Client: The target is the KEOPS complex Pcc1-like subunit from a Euryarchaeota archaeon, possibly one domain of it: MQKAFLEFHHPRADVIERALKPESAEPMPKTSVRISKDGDRITLDIESQDMNGLRAAINSYLRWIDMTVRITDRIGE
The starting binder is a nanobody, numbered straight along its chain: QVQLQESGGGLVQAGGSLRLSCTASGRPSSDYAVGWFRQAPGKDREFVAAINLPDGRADNAGSVKGRFTISRDNAKNTVYLQMNSLKPEDTAVYYCAAAESGSFALFFIYMYWGQGTQVTVSS

Predicted complex (target, then binder):
Amino acid sequence: MQKAFLEFHHPRADVIERALKPESAEPMPKTSVRISKDGDRITLDIESQDMNGLRAAINSYLRWIDMTVRITDRIGE
Amino acid sequence: QVQLQESGGGLVQAGGSLRLSCTASGRPSSDYAVGWFRQAPGKDREFVAAINLPDGRADNAGSVKGRFTISRDNAKNTVYLQMNSLKPEDTAVYYCAAAESGSFALFFIYMYWGQGTQVTVSS
Repeated sequence: MQKAFLEFHHPRADVIERALKPESAEPMPKTSVRISKDGDRITLDIESQDMNGLRAAINSYLRWIDMTVRITDRIGE
Repeated sequence: QVQLQESGGGLVQAGGSLRLSCTASGRPSSDYAVGWFRQAPGKDREFVAAINLPDGRADNAGSVKGRFTISRDNAKNTVYLQMNSLKPEDTAVYYCAAAESGSFALFFIYMYWGQGTQVTVSS
């Protein structure tokens, strides 16, 4: 089992966590993702049966986080 | 490739203290972070604390703020977690993990894991 833990901070962490949760509910073969929040900290606990699945999940979530942060920042203007 | 080894776990009474150590070998660069994580039986793995090794800036989970202190000794390639005022709810396997802080701006990706050390806090 391959494991990664992603961690970042955002002042609108509540909005970002809510936006990411529907994506984490989508099944990815051999891969699980759990998202949580502690204050401004957002964490993603990622497990996959192999390194390729782990890296694919990391890349997908980094792309989704980037988009979500950009949208959240624009709305708060 | 970074390899990590934890030590310092054990059995301690509530209110007591323990210090965990995480020693790294094979570290490739000066820009990385070390985090402590824990997992109790039947619970999800949770973030405990992290330290950025170049500048020593530390961050703690809300549940351990004021009780746990993360620190570093770069000369020994070692990170410590000082755990004070321990409670039975702190019982877990504690893992250290390493992330390269320069991999993605604003994100830490912990992919290099130790094997874990058991901490048991009895009431």
Where does this nanobody sit, and how far can the picture be trusted?

Consultant: Every structure and every outcome here is computed, and nothing has been measured. In the model, the nanobody covers a strand edge and a neighboring helical face of the target. The strand residues run from K3 to H9, with R34, D38, R41, T43 and D45 close by; the helices add M51, L54, I58, L62 and I65. So there is a greasy patch beside a charged rim.

The binder's CDR3 lies along the strand. Its F108 and Y110 pair backbone to backbone with the target's E7 and F5, while F107, I109 and M111 reach nonpolar residues such as F8, L6 and I58. The framework handles much of the rim: D44 forms a salt bridge with R34, R45 with D45, and W113 packs on K3 and F5. In CDR2, D59 hydrogen-bonds to H9 and forms a salt bridge with R41, but it also sits near E7, which carries the same charge.

Client: Take the first candidate, D59F with F108Y. What happens when CDR2 and CDR3 change together?

Consultant: It comes out far behind the parent in the prediction, so the starting design remains the parent. D59 is the acid that pairs with the target's R41 and H9, and F108 is a CDR3 residue whose backbone pairs with E7. With both changed, the model no longer settles on a way of docking, so there are no new contacts to compare. Phenylalanine at 59 cannot form a salt bridge with R41, which may be part of the loss, but the two changes are not separated.

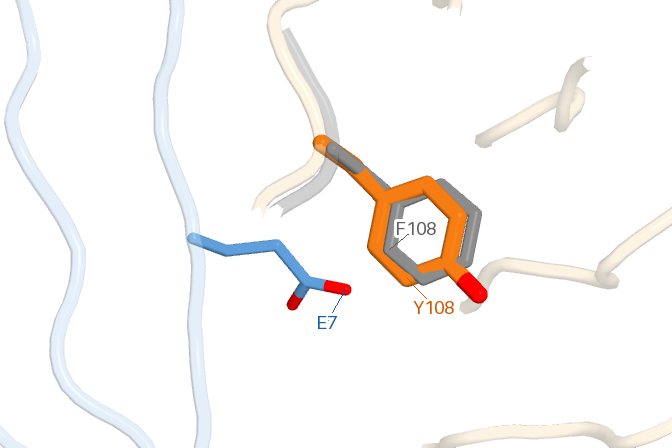
Close-up of F108Y near the target's E7, with the old side chain in gray, the new one in orange and the target's residues in blue. Only one of the repeated predictions is pictured each time, with dashes for its possible hydrogen bonds; the text follows the consensus of the predictions, so the two can differ.

Client: The next candidate pairs D31I in CDR1 with F107M in CDR3. How does it rank?

Consultant: It ranks higher than the parent in the prediction and becomes the new parent. Residue 31 has no steady contact with the target either before or after the change. At 107, phenylalanine packs on F8, L62 and I65; methionine keeps all three and adds L6. A flexible, nonpolar side chain plausibly suits this greasy pocket between strand and helix, though the pairing with D31I leaves the credit unassigned.

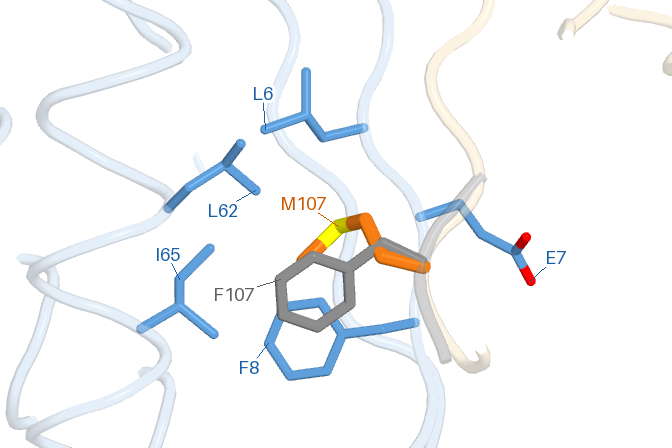
Close-up of F107M beside the target's L6, E7, F8, L62 and I65.

Client: Now M107W, combined with F104S, also in CDR3. Does a larger ring at 107 help?

Consultant: The modelled interface deteriorates, and the parent stays. Tryptophan at 107 still packs on F8, L62 and I65 but loses methionine's contact with L6. F104 only grazes L62 in the parent, and serine there makes no steady contact at all. Away from both changes, the binder's R45 also stops packing on F5. Serine is small and polar, so it probably offers little to a leucine, but the prediction cannot say which of the two changes costs more.

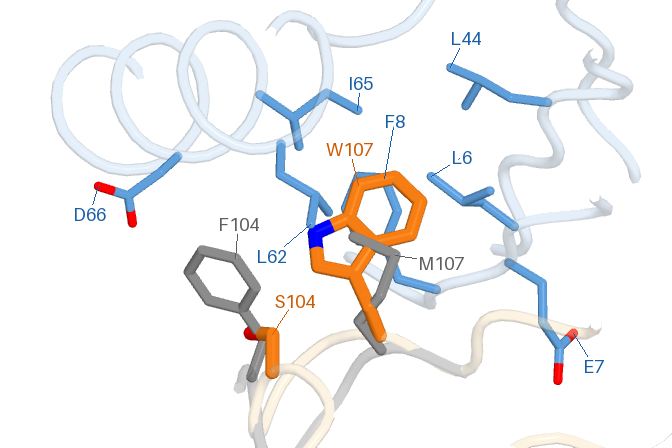
Close-up of M107W and F104S near the target's L6, F8, L62 and I65.

Client: What about F108L with Y110R, the two CDR3 residues that pair with the strand?

Consultant: Binding is predicted to weaken severely, and the parent is kept. In the parent, F108 pairs through its backbone with E7, and Y110 does the same with F5 while its ring packs on F5. The altered binder has no dependable placement on the target, so the fate of those pairings is unknown. Arginine swaps an aromatic ring for a long charged chain beside a phenylalanine, a likely handicap, but F108L could be contributing as well.

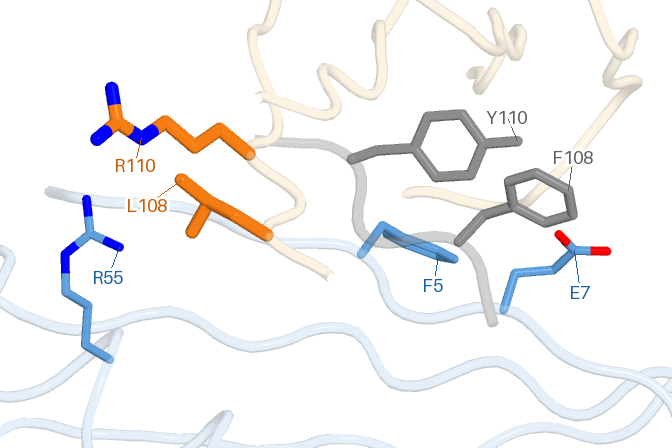
Close-up of Y110R and F108L laid onto the parent's pose, with the target's F5, E7 and R55.

Client: D59 comes up again, this time as D59Y, together with F104M. Where does that land?

Consultant: Far below the parent in the predicted ranking, so nothing is carried forward. This candidate does keep a modelled pose, which makes it informative. Tyrosine at 59 has no steady contact, so the hydrogen bond to H9 and the salt bridge with R41 are both gone. Methionine at 104 grazes L62 just as phenylalanine did. Elsewhere, R45 no longer packs on F5, and the backbone hydrogen bond from G62 to the target's D38 disappears. The lost charge at 59 is the most visible difference, and a neutral tyrosine cannot replace a salt bridge, though F104M is not excluded as a cause.

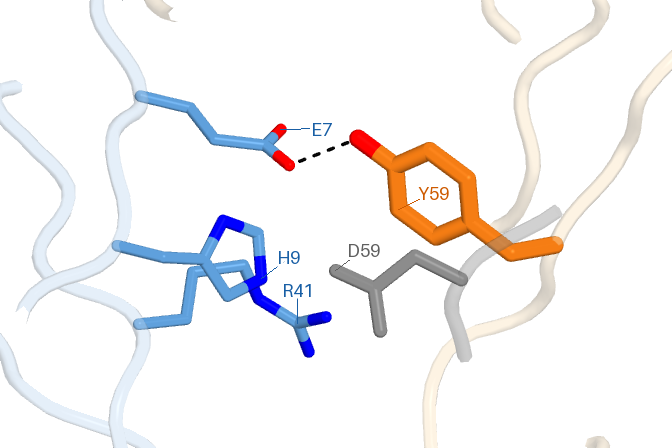
Close-up of D59Y near the target's E7, H9 and R41.

Client: I109G is a change on its own. What does the side chain at 109 contribute?

Consultant: A great deal, by this prediction: affinity is expected to be strongly reduced, and the parent stands. I109 packs on L6 from the strand and on I58 and L62 from the helices, so it sits in the middle of the nonpolar patch. Glycine has no side chain to fill that space, and the model loses confidence in where the binder goes. Because this is the only change, the loss can be assigned to position 109.

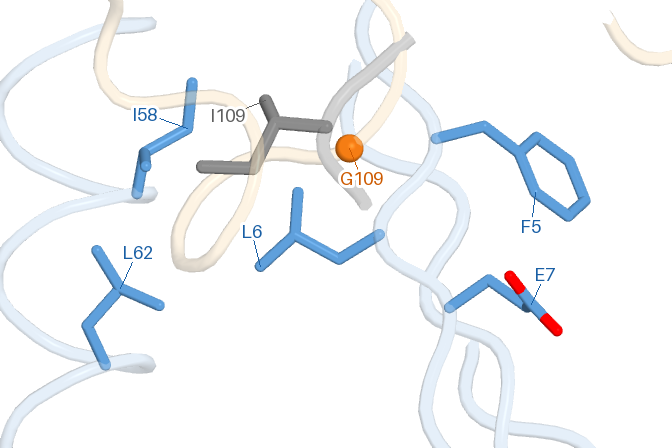
Close-up of I109G laid onto the parent's pose, near the target's F5, L6, E7, I58 and L62.

Client: Then F104Y with L106G, both in CDR3. One ring gains a hydroxyl and one leucine is stripped away.

Consultant: This candidate comes out ahead of the parent in the prediction and takes its place. F104 merely grazes L62, whereas tyrosine at 104 packs on it properly. Residue 106 lightly touches E7, F8 and H9 as leucine and still does so as glycine, so the leucine side chain seems to have been doing little there. The firmer hold on L62 is the clearest gain, but the two changes arrive together and neither can claim the result.

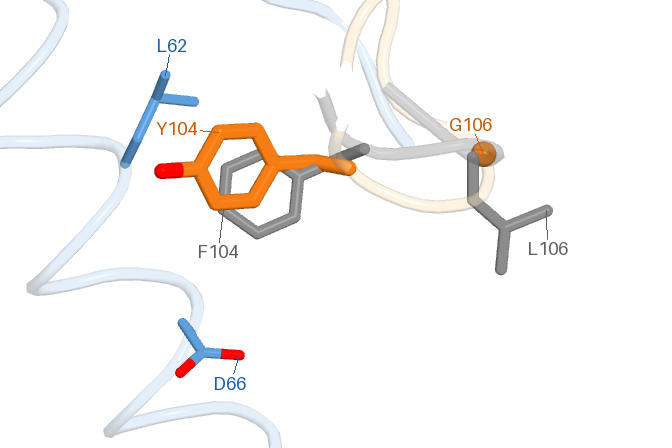
Close-up of F104Y and L106G near the target's L62 and D66.

Client: With that as the parent, consider M107P plus I109G.

Consultant: The modelled interface deteriorates badly, and the parent is unchanged. M107 packs on L6, F8, L62 and I65, and I109 on L6, I58 and L62, so both changes fall on the nonpolar core. No trustworthy docking emerges for the double variant. I109G was just as damaging alone in the earlier parent, which probably accounts for much of this; what proline does at 107 stays hidden.

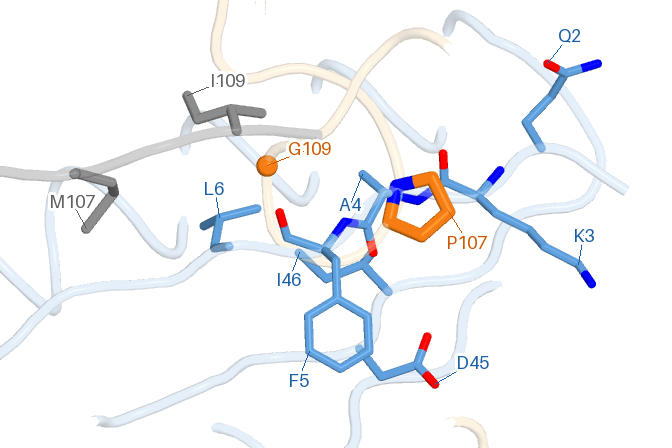
Close-up of M107P and I109G laid onto the parent's pose, with target residues including K3, F5, L6 and D45.

Client: F108N is another single change. Since F108 pairs through its backbone, does its side chain matter?

Consultant: Apparently so: the candidate ranks far lower in the prediction and is not adopted. The one contact listed for F108 in the parent is the backbone pairing with E7, which asparagine could in principle also make. Yet the model finds no convincing pose. The contacts therefore do not explain the result. What it does show is that this position is sensitive by itself, without a second change to blame.

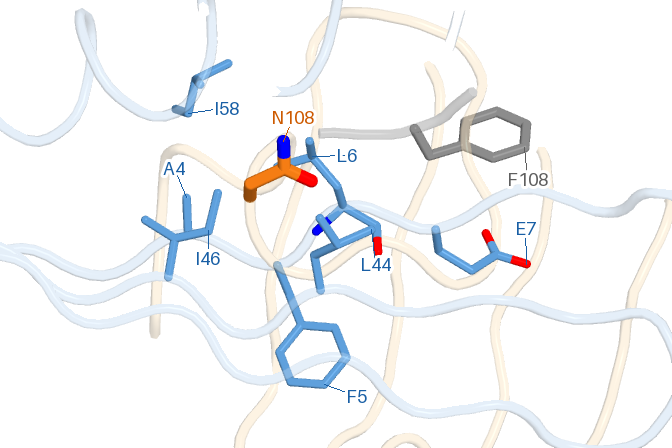
Close-up of F108N laid onto the parent's pose, near target residues including F5, L6, E7 and I58.

Client: Next, D59Y returns with a different partner, Y110M.

Consultant: Predicted binding again weakens greatly, and the parent holds. D59 contributes its salt bridge with R41 and its hydrogen bond to H9; Y110 contributes its strand pairing and its packing on F5. With both altered, the binder's position becomes uncertain. Methionine is nonpolar but not aromatic, so it may be a poorer partner for F5 than tyrosine, while D59Y removes a charge from beside R41. The result does not divide the blame.

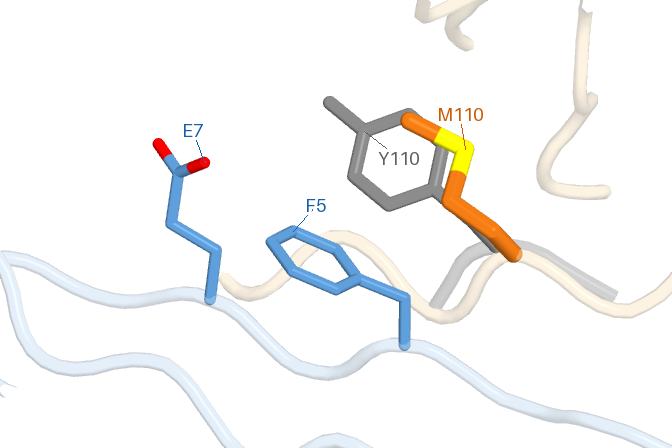
Close-up of Y110M near the target's F5 and E7.

Client: And M107I with Y110R?

Consultant: It falls far behind the parent in the prediction and is set aside. M107 is the methionine lying against L6, F8, L62 and I65, and isoleucine keeps that site nonpolar. Y110R again puts a charged chain where a ring packs on F5. The model cannot place this binder reliably. Y110R has now been part of two heavy predicted losses, which makes it a suspect, but it has never been tested alone, so isoleucine at 107 is neither cleared nor condemned.

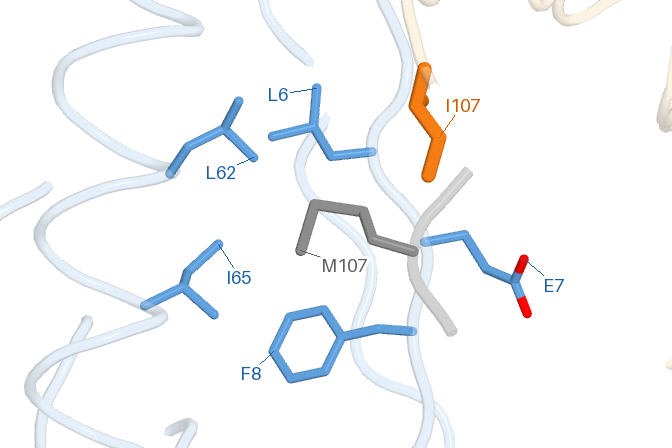
Close-up of M107I laid onto the parent's pose, near the target's L6, E7, F8, L62 and I65.

Client: I109G appears once more, now with M111L at the far end of the loop.

Consultant: Affinity is expected to drop sharply, and the parent remains. I109 fills the space between L6, I58 and L62, and M111 packs on I58. No firm pose comes back for the pair. The missing side chain at 109 is probably enough to explain this, given how I109G fares alone. That means the candidate says almost nothing about leucine at 111, which could be harmless or harmful.

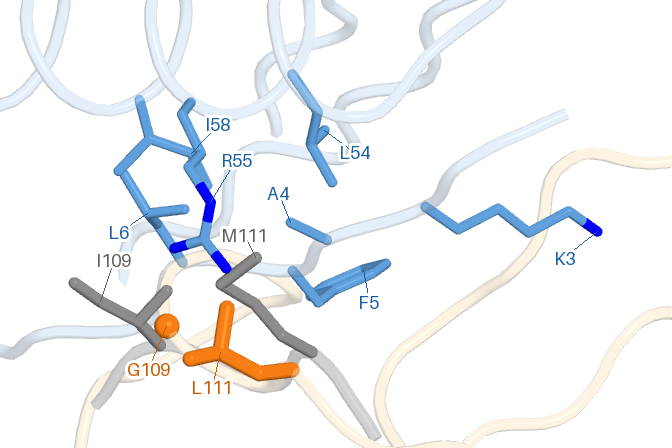
Close-up of M111L and I109G laid onto the parent's pose, with target residues including F5, L6, L54 and I58.

Client: Move to CDR1: A33R, a single change at a residue with no steady contact.

Consultant: The modelled interface improves, and A33R joins the parent. Alanine at 33 does nothing visible, while arginine there forms a salt bridge with the target's E7. Around it, F108 and Y110 now pack on E7, and Y110 also hydrogen-bonds to it. There is a price: D59 loses its hydrogen bond to H9 and its salt bridge with R41. The likely reason for the net gain is charge, since E7 previously had the binder's acidic D59 nearby and now has a positive partner.

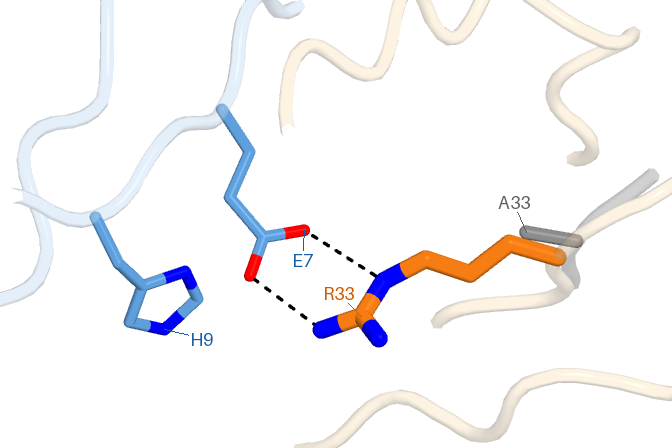
Close-up of A33R near the target's E7 and H9.

Client: On this new parent, what do A58T and M111K do?

Consultant: Together they rank lower in the prediction, so neither is kept. Residue 58, in CDR2, has no steady contact as alanine or as threonine. M111 packs on I58 of the target's helix; lysine gives that up and only skims K3. Placing a positive charge near another positive charge, in exchange for a nonpolar contact, is a plausible cause. A58T looks like a bystander, but that is not proven.

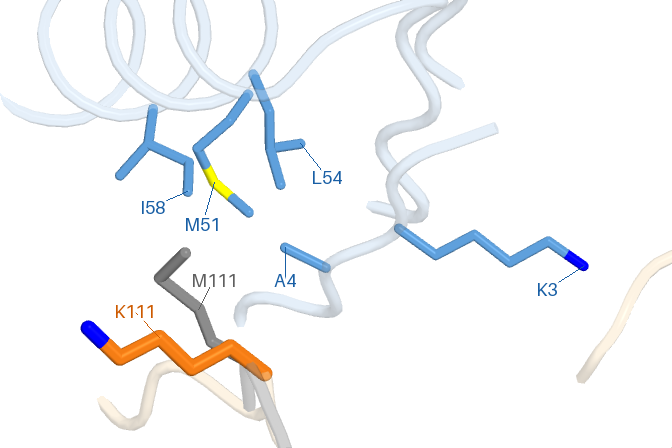
Close-up of M111K near the target's K3, A4, M51, L54 and I58.

Client: Y110F alone, then, which removes just the hydroxyl from Y110?

Consultant: It is predicted to bind about as well as the parent, so the parent is left as it is. Phenylalanine keeps the backbone pairing with F5 and the packing on F5 and E7. It cannot make the side-chain hydrogen bond to E7 that tyrosine makes. Nearby, F108 stops packing on E7 while F47 begins to pack on T43. The ring seems to matter more here than the hydroxyl, whose hydrogen bond adds little in this prediction.

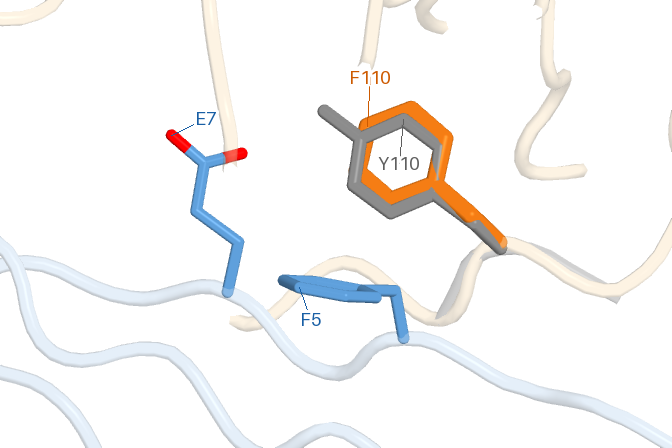
Close-up of Y110F near the target's F5 and E7.

Client: What of F108V with I109A, which trims two neighboring side chains?

Consultant: It lands far below the parent in the predicted ranking, and both changes are dropped. F108 pairs with E7 and now packs on it too; I109 holds L6, I58 and L62. Valine and alanine are still nonpolar but smaller, so they probably fill less of the space. The model gives no reliable arrangement for this binder, and the two losses cannot be told apart.

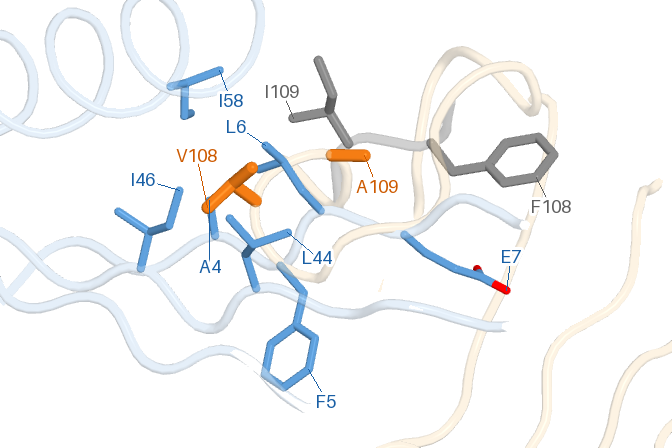
Close-up of F108V and I109A laid onto the parent's pose, near target residues including L6, E7 and I58.

Client: Y110E is a single change that puts an acid on the strand-pairing residue.

Consultant: Binding is predicted to weaken drastically, and the parent stays. Y110 packs on F5 and E7 and hydrogen-bonds to E7. Glutamate removes the ring and brings a negative charge toward E7, which is itself negative, so repulsion is a reasonable inference. The binder no longer docks with any certainty. Here the loss belongs to position 110 alone.

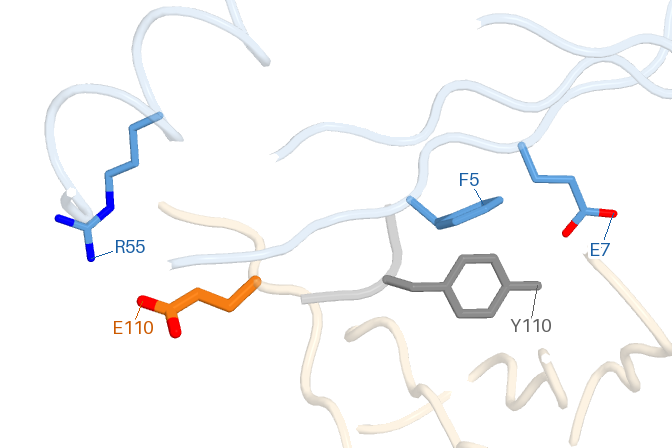
Close-up of Y110E laid onto the parent's pose, with the target's F5, E7 and R55.

Client: And F108I with Y110I, replacing both rings with isoleucine?

Consultant: The prediction puts it well behind the parent, which is retained. Both residues pair with the strand through their backbones, and both rings pack on E7, with Y110 also covering F5. Isoleucine is nonpolar but not aromatic, and with two of them the docking is no longer resolved. Losing both rings may be the problem, though the shares of 108 and 110 remain unknown.

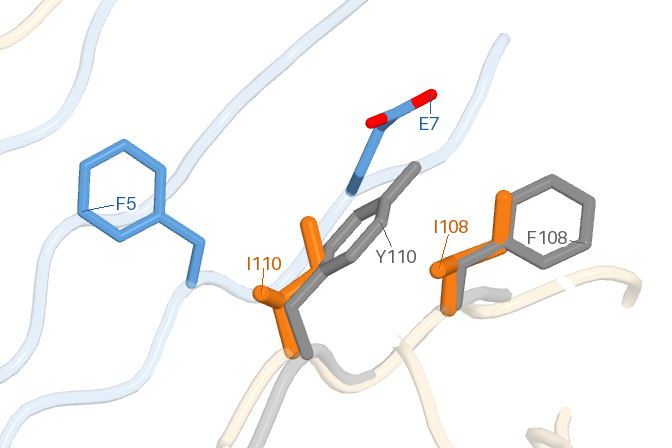
Close-up of Y110I and F108I near the target's F5 and E7.

Client: Which design is the overall best, then?

Consultant: It is the parent that came from A33R, carrying D31I, A33R, F104Y, L106G and F107M. It ranks far above the starting design, with a confidently modelled interface, though whether it binds in reality is unknown. Its sequence: QVQLQESGGGLVQAGGSLRLSCTASGRPSSIYRVGWFRQAPGKDREFVAAINLPDGRADNAGSVKGRFTISRDNAKNTVYLQMNSLKPEDTAVYYCAAAESGSYAGMFIYMYWGQGTQVTVSS

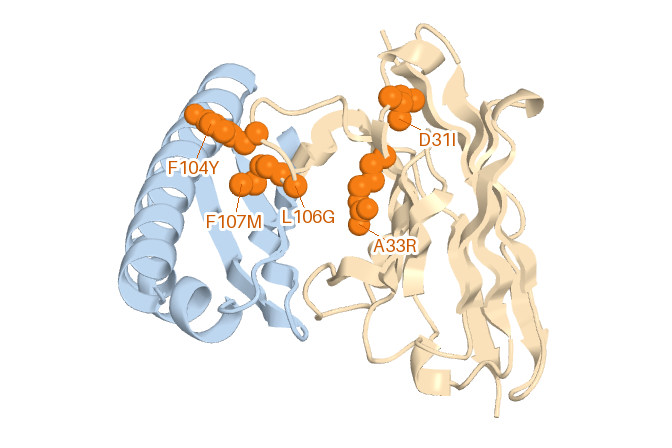
The whole final complex, with the target in pale blue, the binder in pale orange and the side chains that differ from the start as orange spheres.

Client: What does this target want from a binder?

Consultant: The predictions favor a CDR3 that lies along the strand and fills the greasy patch beside it. Position 109 needs a bulky nonpolar side chain against L6, I58 and L62; glycine fails there even alone. Position 110 needs an aromatic ring over F5. Tyrosine and phenylalanine do about equally well, glutamate alone is heavily penalized, and arginine, methionine and isoleucine appear only in losing combinations.

Position 108 favors phenylalanine. Asparagine fails alone and every other replacement fails in company, although the contacts do not fully say why. At 107, methionine suits the pocket formed by L6, F8, L62 and I65, with some doubt because it arrived alongside D31I. Tyrosine at 104 probably helps by covering L62, and 111 seems better nonpolar than positively charged near K3; both readings come from paired changes.

On the charged side, E7 rewards a positive partner, as A33R shows by itself. Keeping D59 is the cautious choice, since its replacements lose every time, always in company. Yet the best design does without its contacts to H9 and R41, so its role there is unclear. The framework contacts, such as D44 with R34 and W113 with K3 and F5, were never varied, so they are best left in place. Above all, the predictions advise against hollowing out the nonpolar core or setting an acid at 110, close to E7.